Side-chain swaps in a minibinder against an OmpH family protein

The site on this target, an OmpH family outer membrane protein from Bacteroidota, is a largely helical surface where hydrophobic side chains lie among amides and charges of both signs. A binder must cover the nonpolar parts without leaving buried polar groups unpartnered.

Target sequence: MQRTLATLTFCAAALFATAQSREIKVVDTDAMRVSATKHTELVHKTVTLDADQRAKVQEVYMNYERQLDGLNQRFEIGGLSKEEREAEMAPQWASLERMVDEQLATILNPEQLGKWQEARR

The starting binder has 64 residues and two helices: QRRKTRKEELREMMEWFNQDFEQQLERLENQGDEDDSAVKKVLARFLREQHKSFQRFIRRLLRR

Predicted starting complex, target first:
């Protein structure tokens, strides 16, 4: 009976498929878009981006927001004090900011990059 | 209905995160033909560094 065989196969596959599906899901939010736009706007006000550069910088800061959210989810482990969690995350925040700086350096021309770095101290 | 120990939970979390990081790295590297390849290479390096840092962190928690 074809229906009986198909039912048994489907039930076994369905049970097996549900066992191992866990993942961190970072979903773009309006708050992330607002934050990325604010960061992009600051760069633009500082160095005057063209349209192509503005789109690329916007995507850099969207990726920054996604990585920051993923980092926060990974370090929300129960049993850590706020102080312990912040101490573990501080070098990761610094690494994330360095990533953004390196990505911007691939987008900005040398004059723009110099202005940006001077504005940031 | 057995409750997992804290160490069992941390080991499972680390295994899950390892699988997730490898999948994300594979997806990112397979997309490397776009115009923004330099930006994506910086991101891939960052993801690898974050993965190693998180593994060290969890291993420290497991030793407590």
């Amino acid at each position: 009976m074809q229906r009986t065989l198909a039912t048994l196969t489907f039930c076994a596959a369905a049970l097996f498929a549900t066992a191992q599906s866990r993942e961190i899901k970072v979903v773009d939010t309006d708050a992330m878009r607002v934050s990325a736009t604010k960061h992009t706007e600051l760069v633009h006000k500082t160095v005057t981006l063209d349209a192509d550069q503005r789109a690329k910088v916007q995507e850099v800061y969207m990726n920054y927001e996604r990585q920051l959210d993923g980092l926060n989810q990974r370090f929300e482990i129960g049993g850590l004090s706020k102080e312990e969690r912040e101490a573990e995350m501080a070098p990761q925040w610094a690494s994330l900011e360095r990533m953004v700086d390196e990505q911007l350096a691939t987008i900005l021309n040398p004059e723009q990059l110099g202005k940006w770095q001077e504005a940031r101290r | 209905q057995r409750r997992k120990t804290r160490k069992e939970e941390l080991r499972e979390m680390m295994e899950w995160f390892n699988q997730d990081f490898e999948q994300q790295l594979e997806r990112l590297e397979n997309q490397g033909d776009e115009d923004d390849s330099a930006v994506k290479k910086v991101l891939a390096r960052f993801l690898r560094e974050q993965h190693k840092s998180f593994q060290r962190f969890i291993r420290r928690l497991l030793r407590r």

All structures and outcomes here come from computation, and none is measured in an assay. Each mutant is made from the best design so far, called the template, and is compared with it.

1. The swaps F17Y and R27E both lie in binder helix 1, where F17 rests against target R74 and R27 has no lasting target contact. The pair is favored by the calculation, and both swaps enter the template. Y17 still rests against target R74, and E27 finds no partner. A tyrosine hydroxyl may suit the polar surroundings of an arginine, but the contacts do not explain the gain or assign it to either swap.

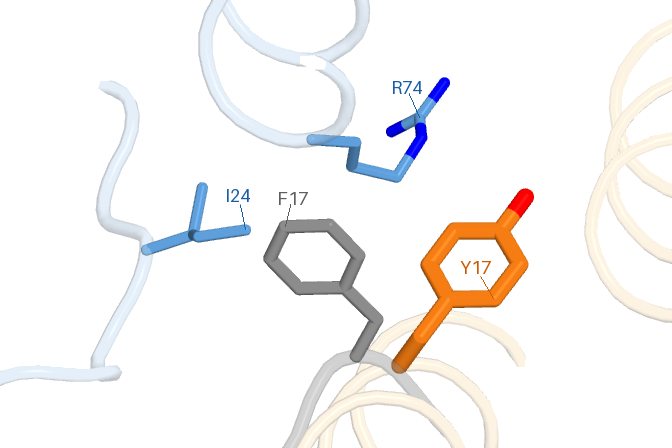
F17Y near target I24 and R74, with the old side chain in gray, the new one in orange and target residues in blue. In every panel, a dashed line is a polar contact in that particular model; the text goes by what most predictions agree on, which may be fewer bonds.

2. In helix 2, F57V replaces a ring that contacts target F75, I77, L80 and E88, and I58V shortens a residue that grazes target I77. The mutant is expected to hurt and is set aside. V58 still grazes I77, but V57 reaches only F75 and E88. The binder shifts, and its R6 loses a hydrogen bond to the backbone of target G78. Valine is probably too small to span this patch.

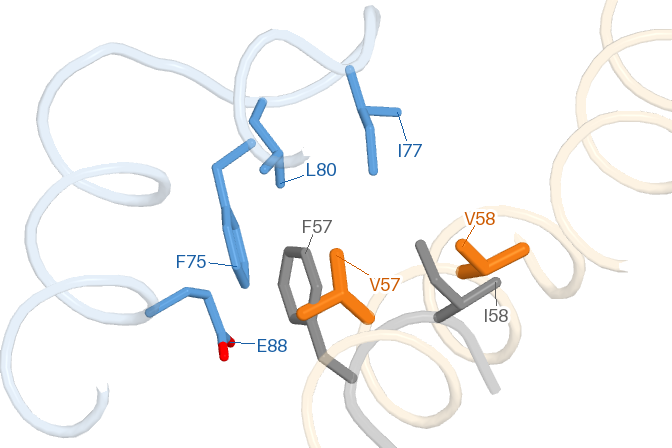
F57V and I58V beside target F75, I77, L80 and E88.

3. This mutant combines W16F in helix 1 with V39A in helix 2. W16 lies against target E23 and I24, while V39 contacts target Q103 and I107 and hydrogen-bonds to Q103 through its backbone. The calculation strongly disfavors the pair. In a shifted pose, F16 meets target R22, and A39 keeps the backbone bond without the packing. Binder M13 now touches target G78, but binder R6 loses its bond there. Removing the valine methyl groups is a plausible cost, though it is not isolated.

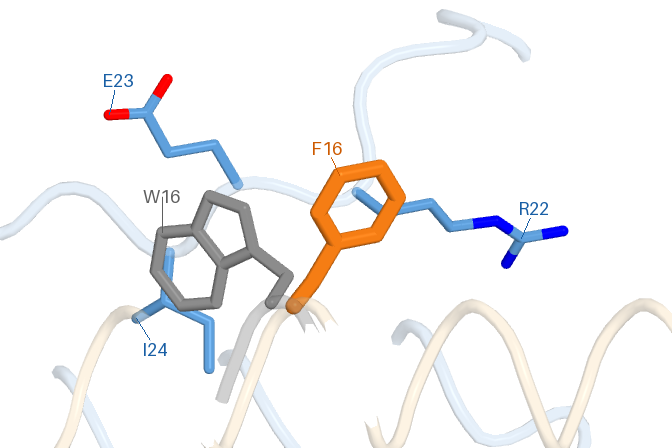
W16F with target R22, E23 and I24.

4. Q24R changes a helix 1 glutamine that hydrogen-bonds to target Q67. This swap is expected to hurt greatly. R24 gives up that bond, leans on target F16 and sits close to target R74. The likely penalty is the exchange of a matched pair of amides for repulsion between positive charges.

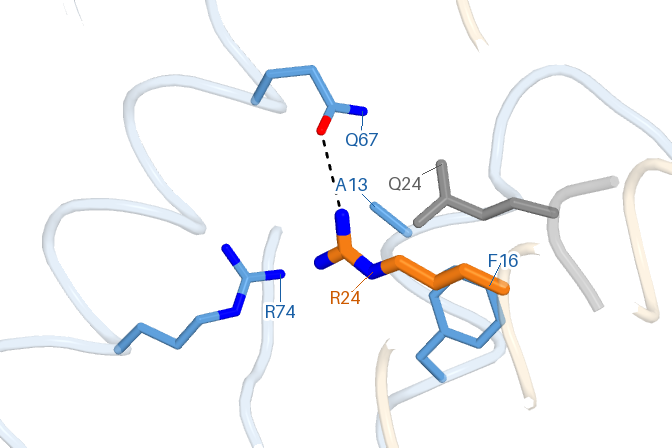
Q24R among target A13, F16, Q67 and R74.

5. D36E alters a binder loop residue in marginal contact with target K56, and L43D alters a helix 2 residue lying against target N63. The mutant is heavily disfavored, and the calculation cannot place it reliably on the target, so no new contacts can be assigned. One possible cause is the cost of stripping water from a short, charged aspartate within the interface.

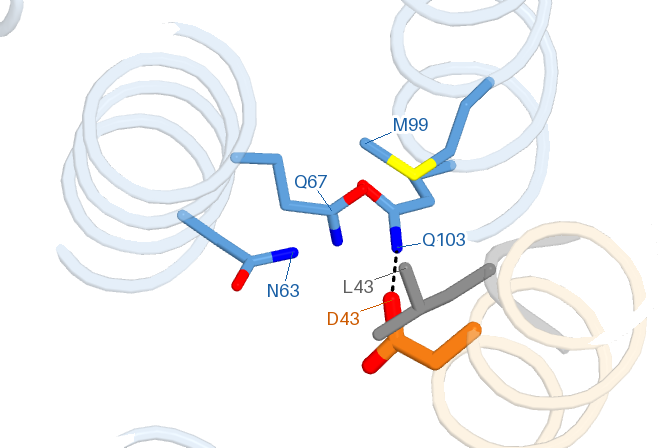
L43D with target N63, Q67, M99 and Q103.

6. V42I and L43Q change neighbors in helix 2. V42 contacts target M99, E102 and Q103, and L43 contacts target N63. Together the swaps are expected to help, and the mutant becomes the template. I42 keeps the same partners, while Q43 hydrogen-bonds to N63 and packs against both N63 and M99. A neutral amide on a flexible stem seems to suit this mixed patch, although the larger isoleucine may also contribute.

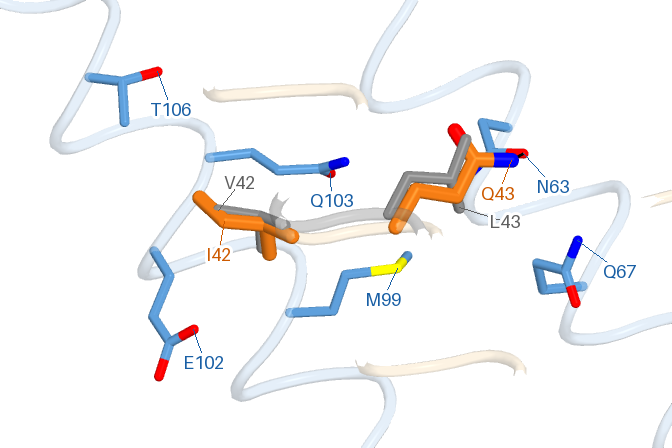
V42I and L43Q facing target N63, Q67, M99, E102, Q103 and T106.

7. Q24R is made on the updated template, whose Q24 still hydrogen-bonds to target Q67. It is strongly disfavored. R24 again approaches the like charge of target R74, and the binder also loses its R6 bond to target G78, its V39 bond to target Q103 and its I42 contact with target M99. A local mismatch appears to loosen both helices.

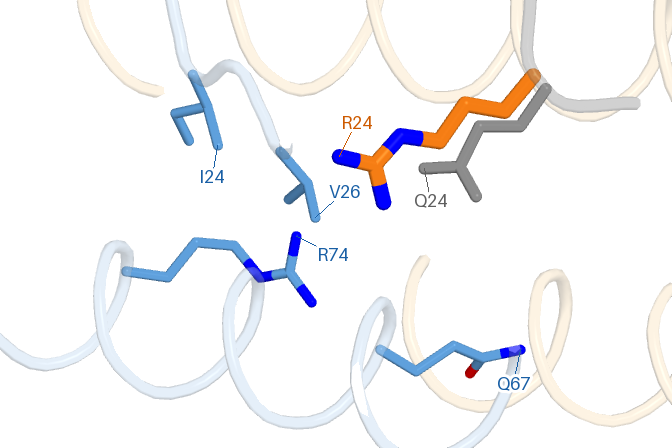
Q24R near target I24, V26, Q67 and R74.

8. E12D shortens a helix 1 side chain that only brushes target R22. The calculation finds little difference, and the template stays. D12 has no persistent target contact, which suggests that the original one contributes little.

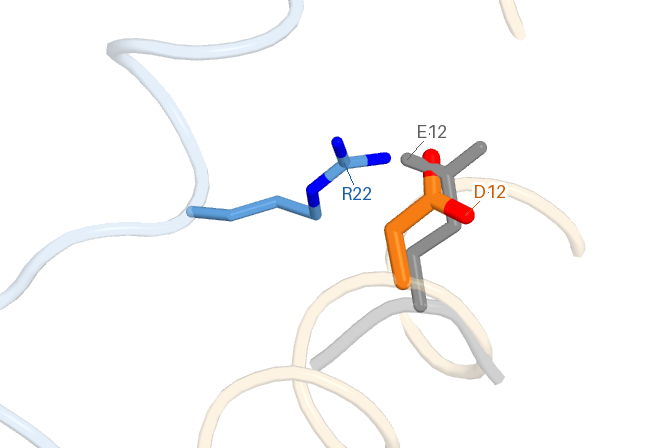
E12D beside target R22.

9. Q43E and F54L both fall in helix 2. Q43 hydrogen-bonds to target N63 and contacts M99, while F54 covers target R74 and F75. The combination is expected to hurt. E43 hydrogen-bonds to target N63 and Q67 and still touches M99, but L54 retains only F75. The pose moves, and binder D20 forms a salt bridge with target R74. Burying a charge or removing the ring from R74 may outweigh the added polar contacts.

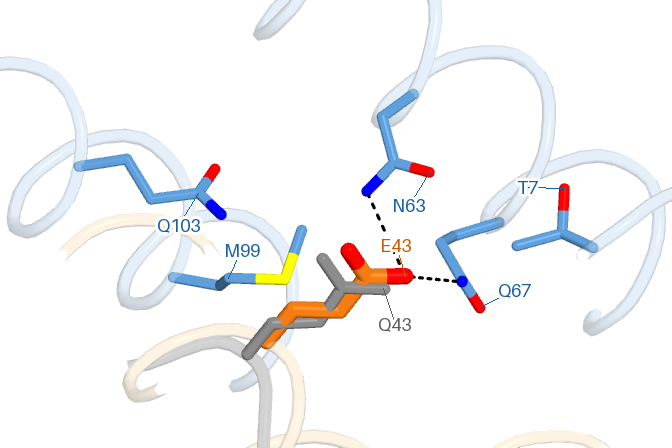
Q43E with target N63, Q67, M99 and Q103.

10. Also in helix 2, Q50E replaces a hydrogen-bond partner of target R74, and F57L replaces the ring set against target F75, L80 and E88. The calculation disfavors this mutant by a wide margin. The binder adopts a different pose, with E50 bonded to target Y64 and L57 against target L42, W116 and A119. The original residues probably help hold it at its site, though their roles cannot be separated here.

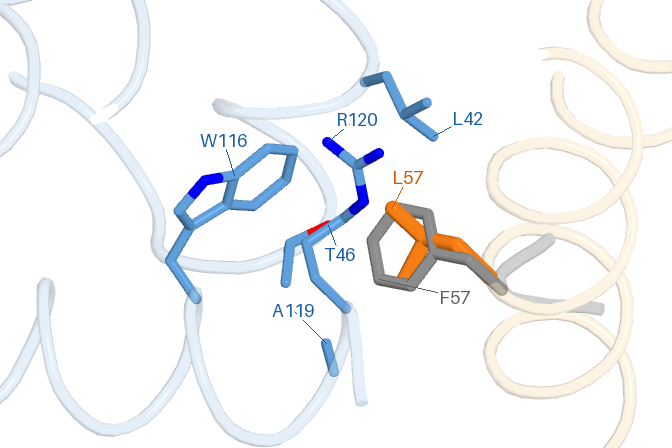
F57L near target L42, W116 and A119, with the old binder laid onto the new pose.

11. K4G, in a binder loop, and Q31H, in helix 1, change residues that make no regular contact with the target. The predicted effect is neutral, and neither swap is kept. G4 and H31 are likewise unengaged, as expected of positions outside the interface.

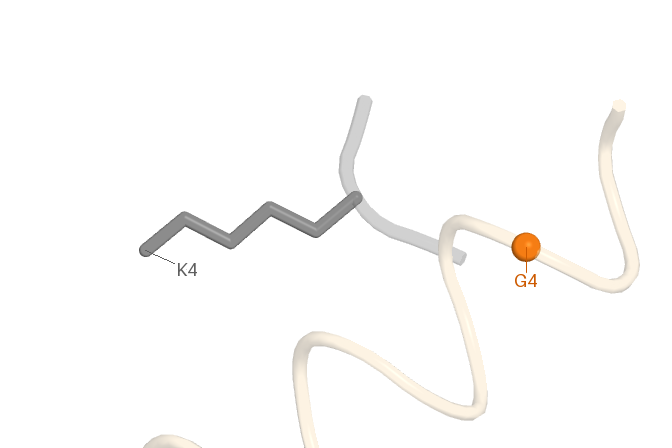
K4G with the old binder laid onto the new pose and no target residue near enough to draw.

12. L47I moves the branch point of a helix 2 side chain that lightly touches target Q67. The calculation favors the swap, which joins the template. I47 touches Q67 just as lightly, but binder F21 now packs against target R74, and binder Q50 gains a hydrogen bond to target Q92. The benefit therefore seems indirect, perhaps arising from a small adjustment in helix packing.

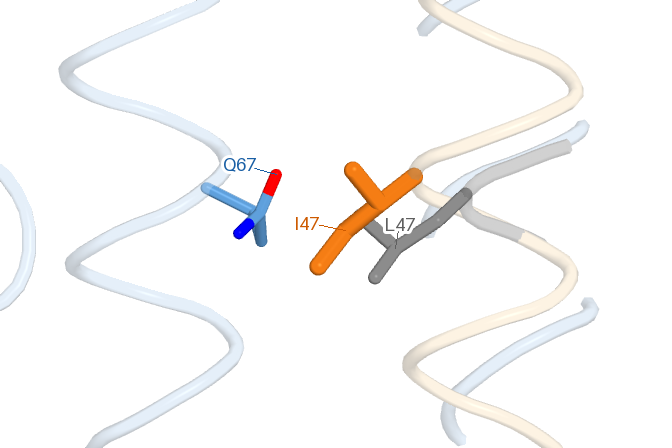
L47I next to target Q67.

13. Y17L removes the helix 1 ring that lies against target R74. The swap is expected to hurt. L17 still contacts R74, but binder Q50 loses its hydrogen bond to that arginine. A flat aromatic ring may hold the guanidinium group in position better than a branched aliphatic chain can.

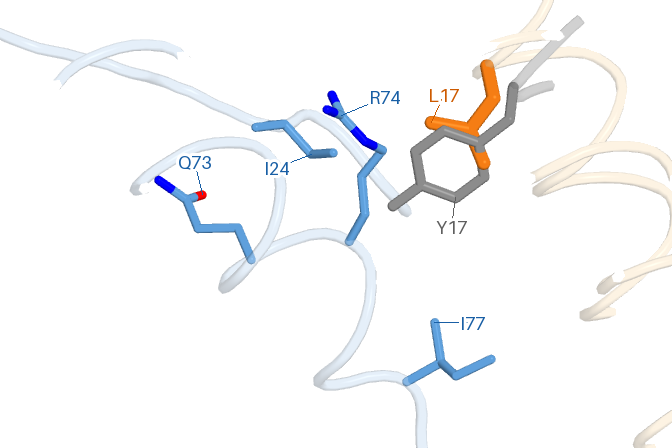
Y17L among target I24, Q73, R74 and I77.

14. Q24R is paired with A44I in helix 2. Q24 hydrogen-bonds to target Q67, whereas A44 has no consistent target contact. This mutant is strongly disfavored. The binder docks differently, with R24 in a salt bridge to target E65 and I44 still without a partner. The new ion pair apparently cannot make up for leaving the original arrangement.

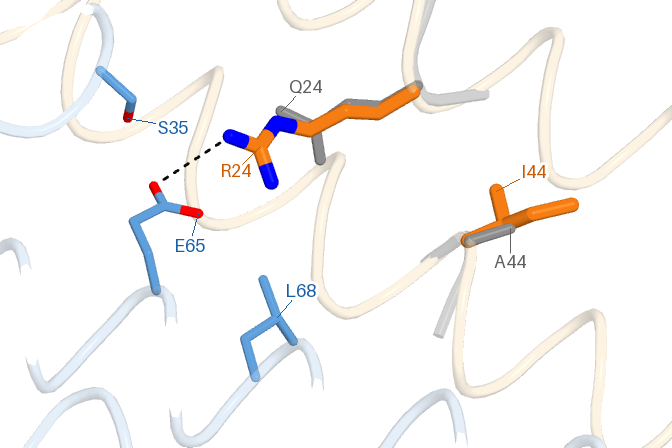
Q24R and A44I with target S35, E65 and L68, the old binder being laid onto the new pose.

15. W16F is combined with the loop swap D35S. In this template W16 only skims target S21, and D35 has no stable target partner. The calculation rates the mutant about level with the template, which is retained. In a shifted pose, F16 lies against target E23 and I24, while binder Q43 loses contact with target M99. This tolerance suggests that V39A carries much of the penalty in mutant 3, although the backgrounds differ.

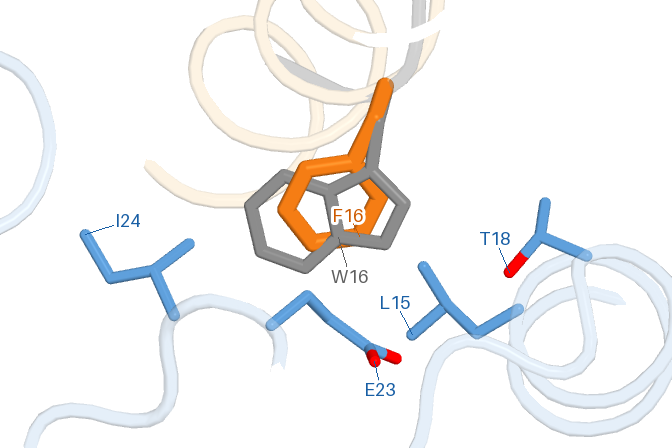
W16F near target L15, T18, E23 and I24, with the old binder laid onto the new pose.

16. W16F and Q24R are made together, changing the helix 1 residues that skim target S21 and bond to target Q67, respectively. The pair is expected to hurt. F16 settles against S21, and R24 lies near the positive charge of target R74. As the pose shifts, binder Q43 leaves target N63 and M99 to bond with target Q103, which loses its bond to binder V39. Binder R64 gains a salt bridge to target E84. Given mutants 4 and 7, R24 is the likelier cause of the decline.

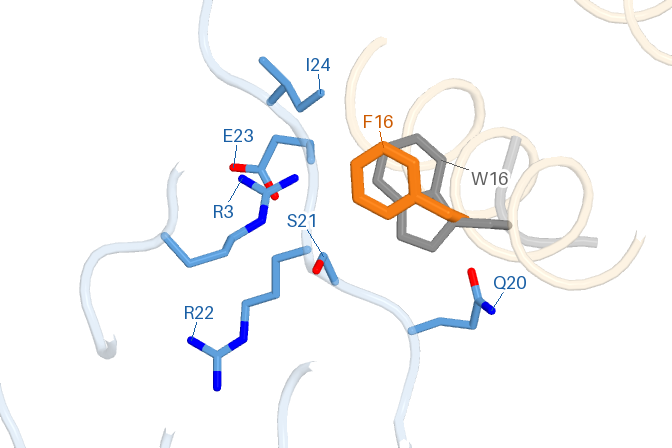
W16F beside target Q20, S21, R22, E23 and I24.

17. D20E lengthens a helix 1 acid that has no sustained contact with the target. The calculation disfavors it. E20 just reaches target I24 and R74, and binder R64 forms a salt bridge with target E84. These contacts do not explain the loss.

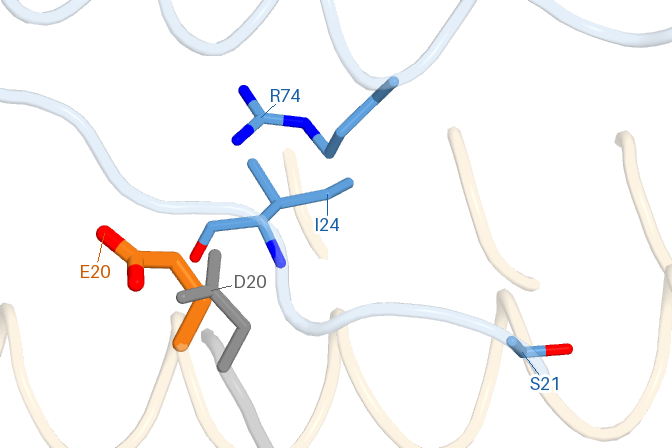
D20E with target S21, I24 and R74.

18. A38K and F54L alter helix 2, where A38 sits against target T106 and F54 against target R74. The mutant is expected to hurt severely. K38 stays on T106, while L54 contacts target F75 in place of R74. The shifted binder gains a hydrogen bond from Y17 to the backbone of target R74, plus salt bridges from D20 to target R74 and from R64 to target E84, but its Q43 leaves target M99. Loss of the ring is a plausible cause, though the lysine may add to it.

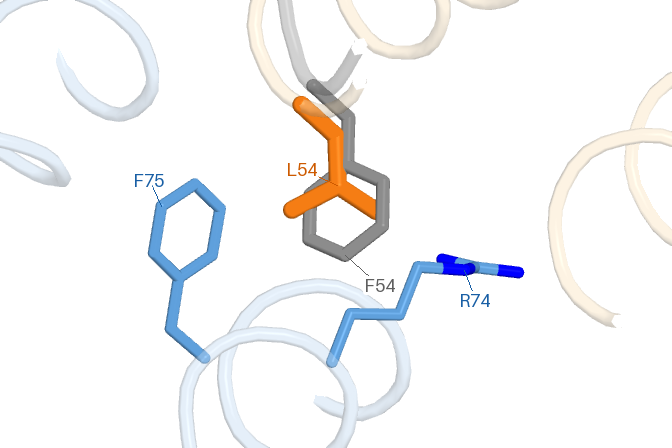
F54L beside target R74 and F75.

19. F54M alone replaces the same helix 2 ring that rests on target R74. The swap is strongly disfavored by the calculation. M54 contacts target F75 instead and the pose shifts, with binder Y17 bonding to the R74 backbone and binder R64 pairing with target E84. Hydrophobicity alone seems insufficient here: like leucine, methionine lacks an aromatic face to lay against the arginine.

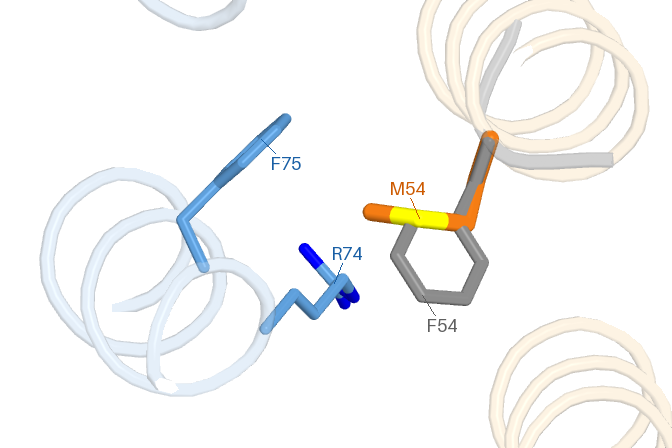
F54M beside target R74 and F75.

The best design overall is mutant 12, which carries F17Y, R27E, V42I, L43Q and L47I. The calculation strongly favors it over the starting binder and predicts its interface with confidence.

Final sequence: QRRKTRKEELREMMEWYNQDFEQQLEELENQGDEDDSAVKKIQARFIREQHKSFQRFIRRLLRR

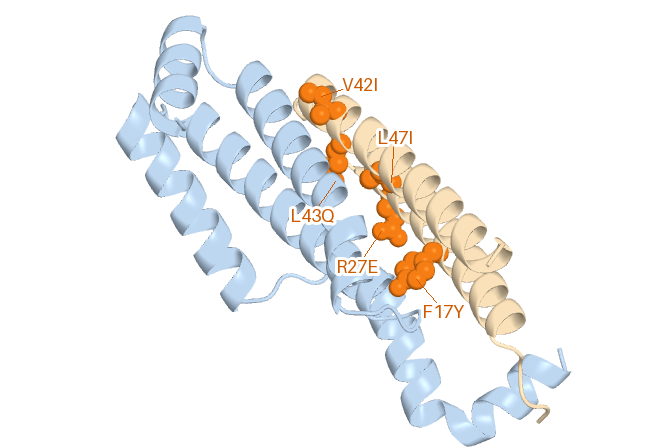
The final complex, with the target in pale blue, the binder in pale orange and side chains that differ from the start as orange spheres.

The predictions favor a binder that surrounds target R74 with aromatic rings, here Y17, F21 and F54, and spans target F75, L80 and E88 with another, F57. Single swaps support the need for a ring at binder positions 17 and 54, while the evidence at 57 comes from paired swaps. Neutral amides suit the polar middle of the site: binder Q24 bonds to target Q67, Q43 to target N63, and Q50 to target R74 and Q92. Nonpolar binder residues A38, V39, I42 and F46 cover the target helix from S95 to I107, and isoleucine is preferred to leucine at binder position 47. The modelled interface also includes salt bridges from binder R45 and R60 to target E102 and E88, and a bond from binder R6 to target G78, none of them probed directly.

The calculation disfavors arginine at binder position 24, which tends to land near target R74, along with nonaromatic replacements for the tested rings at 17, 54 and 57, and glutamate at 20. Mutants with an acid at 43 or 50, or alanine at 39, also fare poorly, though each carries a second swap. Extra salt bridges do not rescue designs that lose the aromatic packing or the amide pairing, so the predictions favor preserving those contacts first.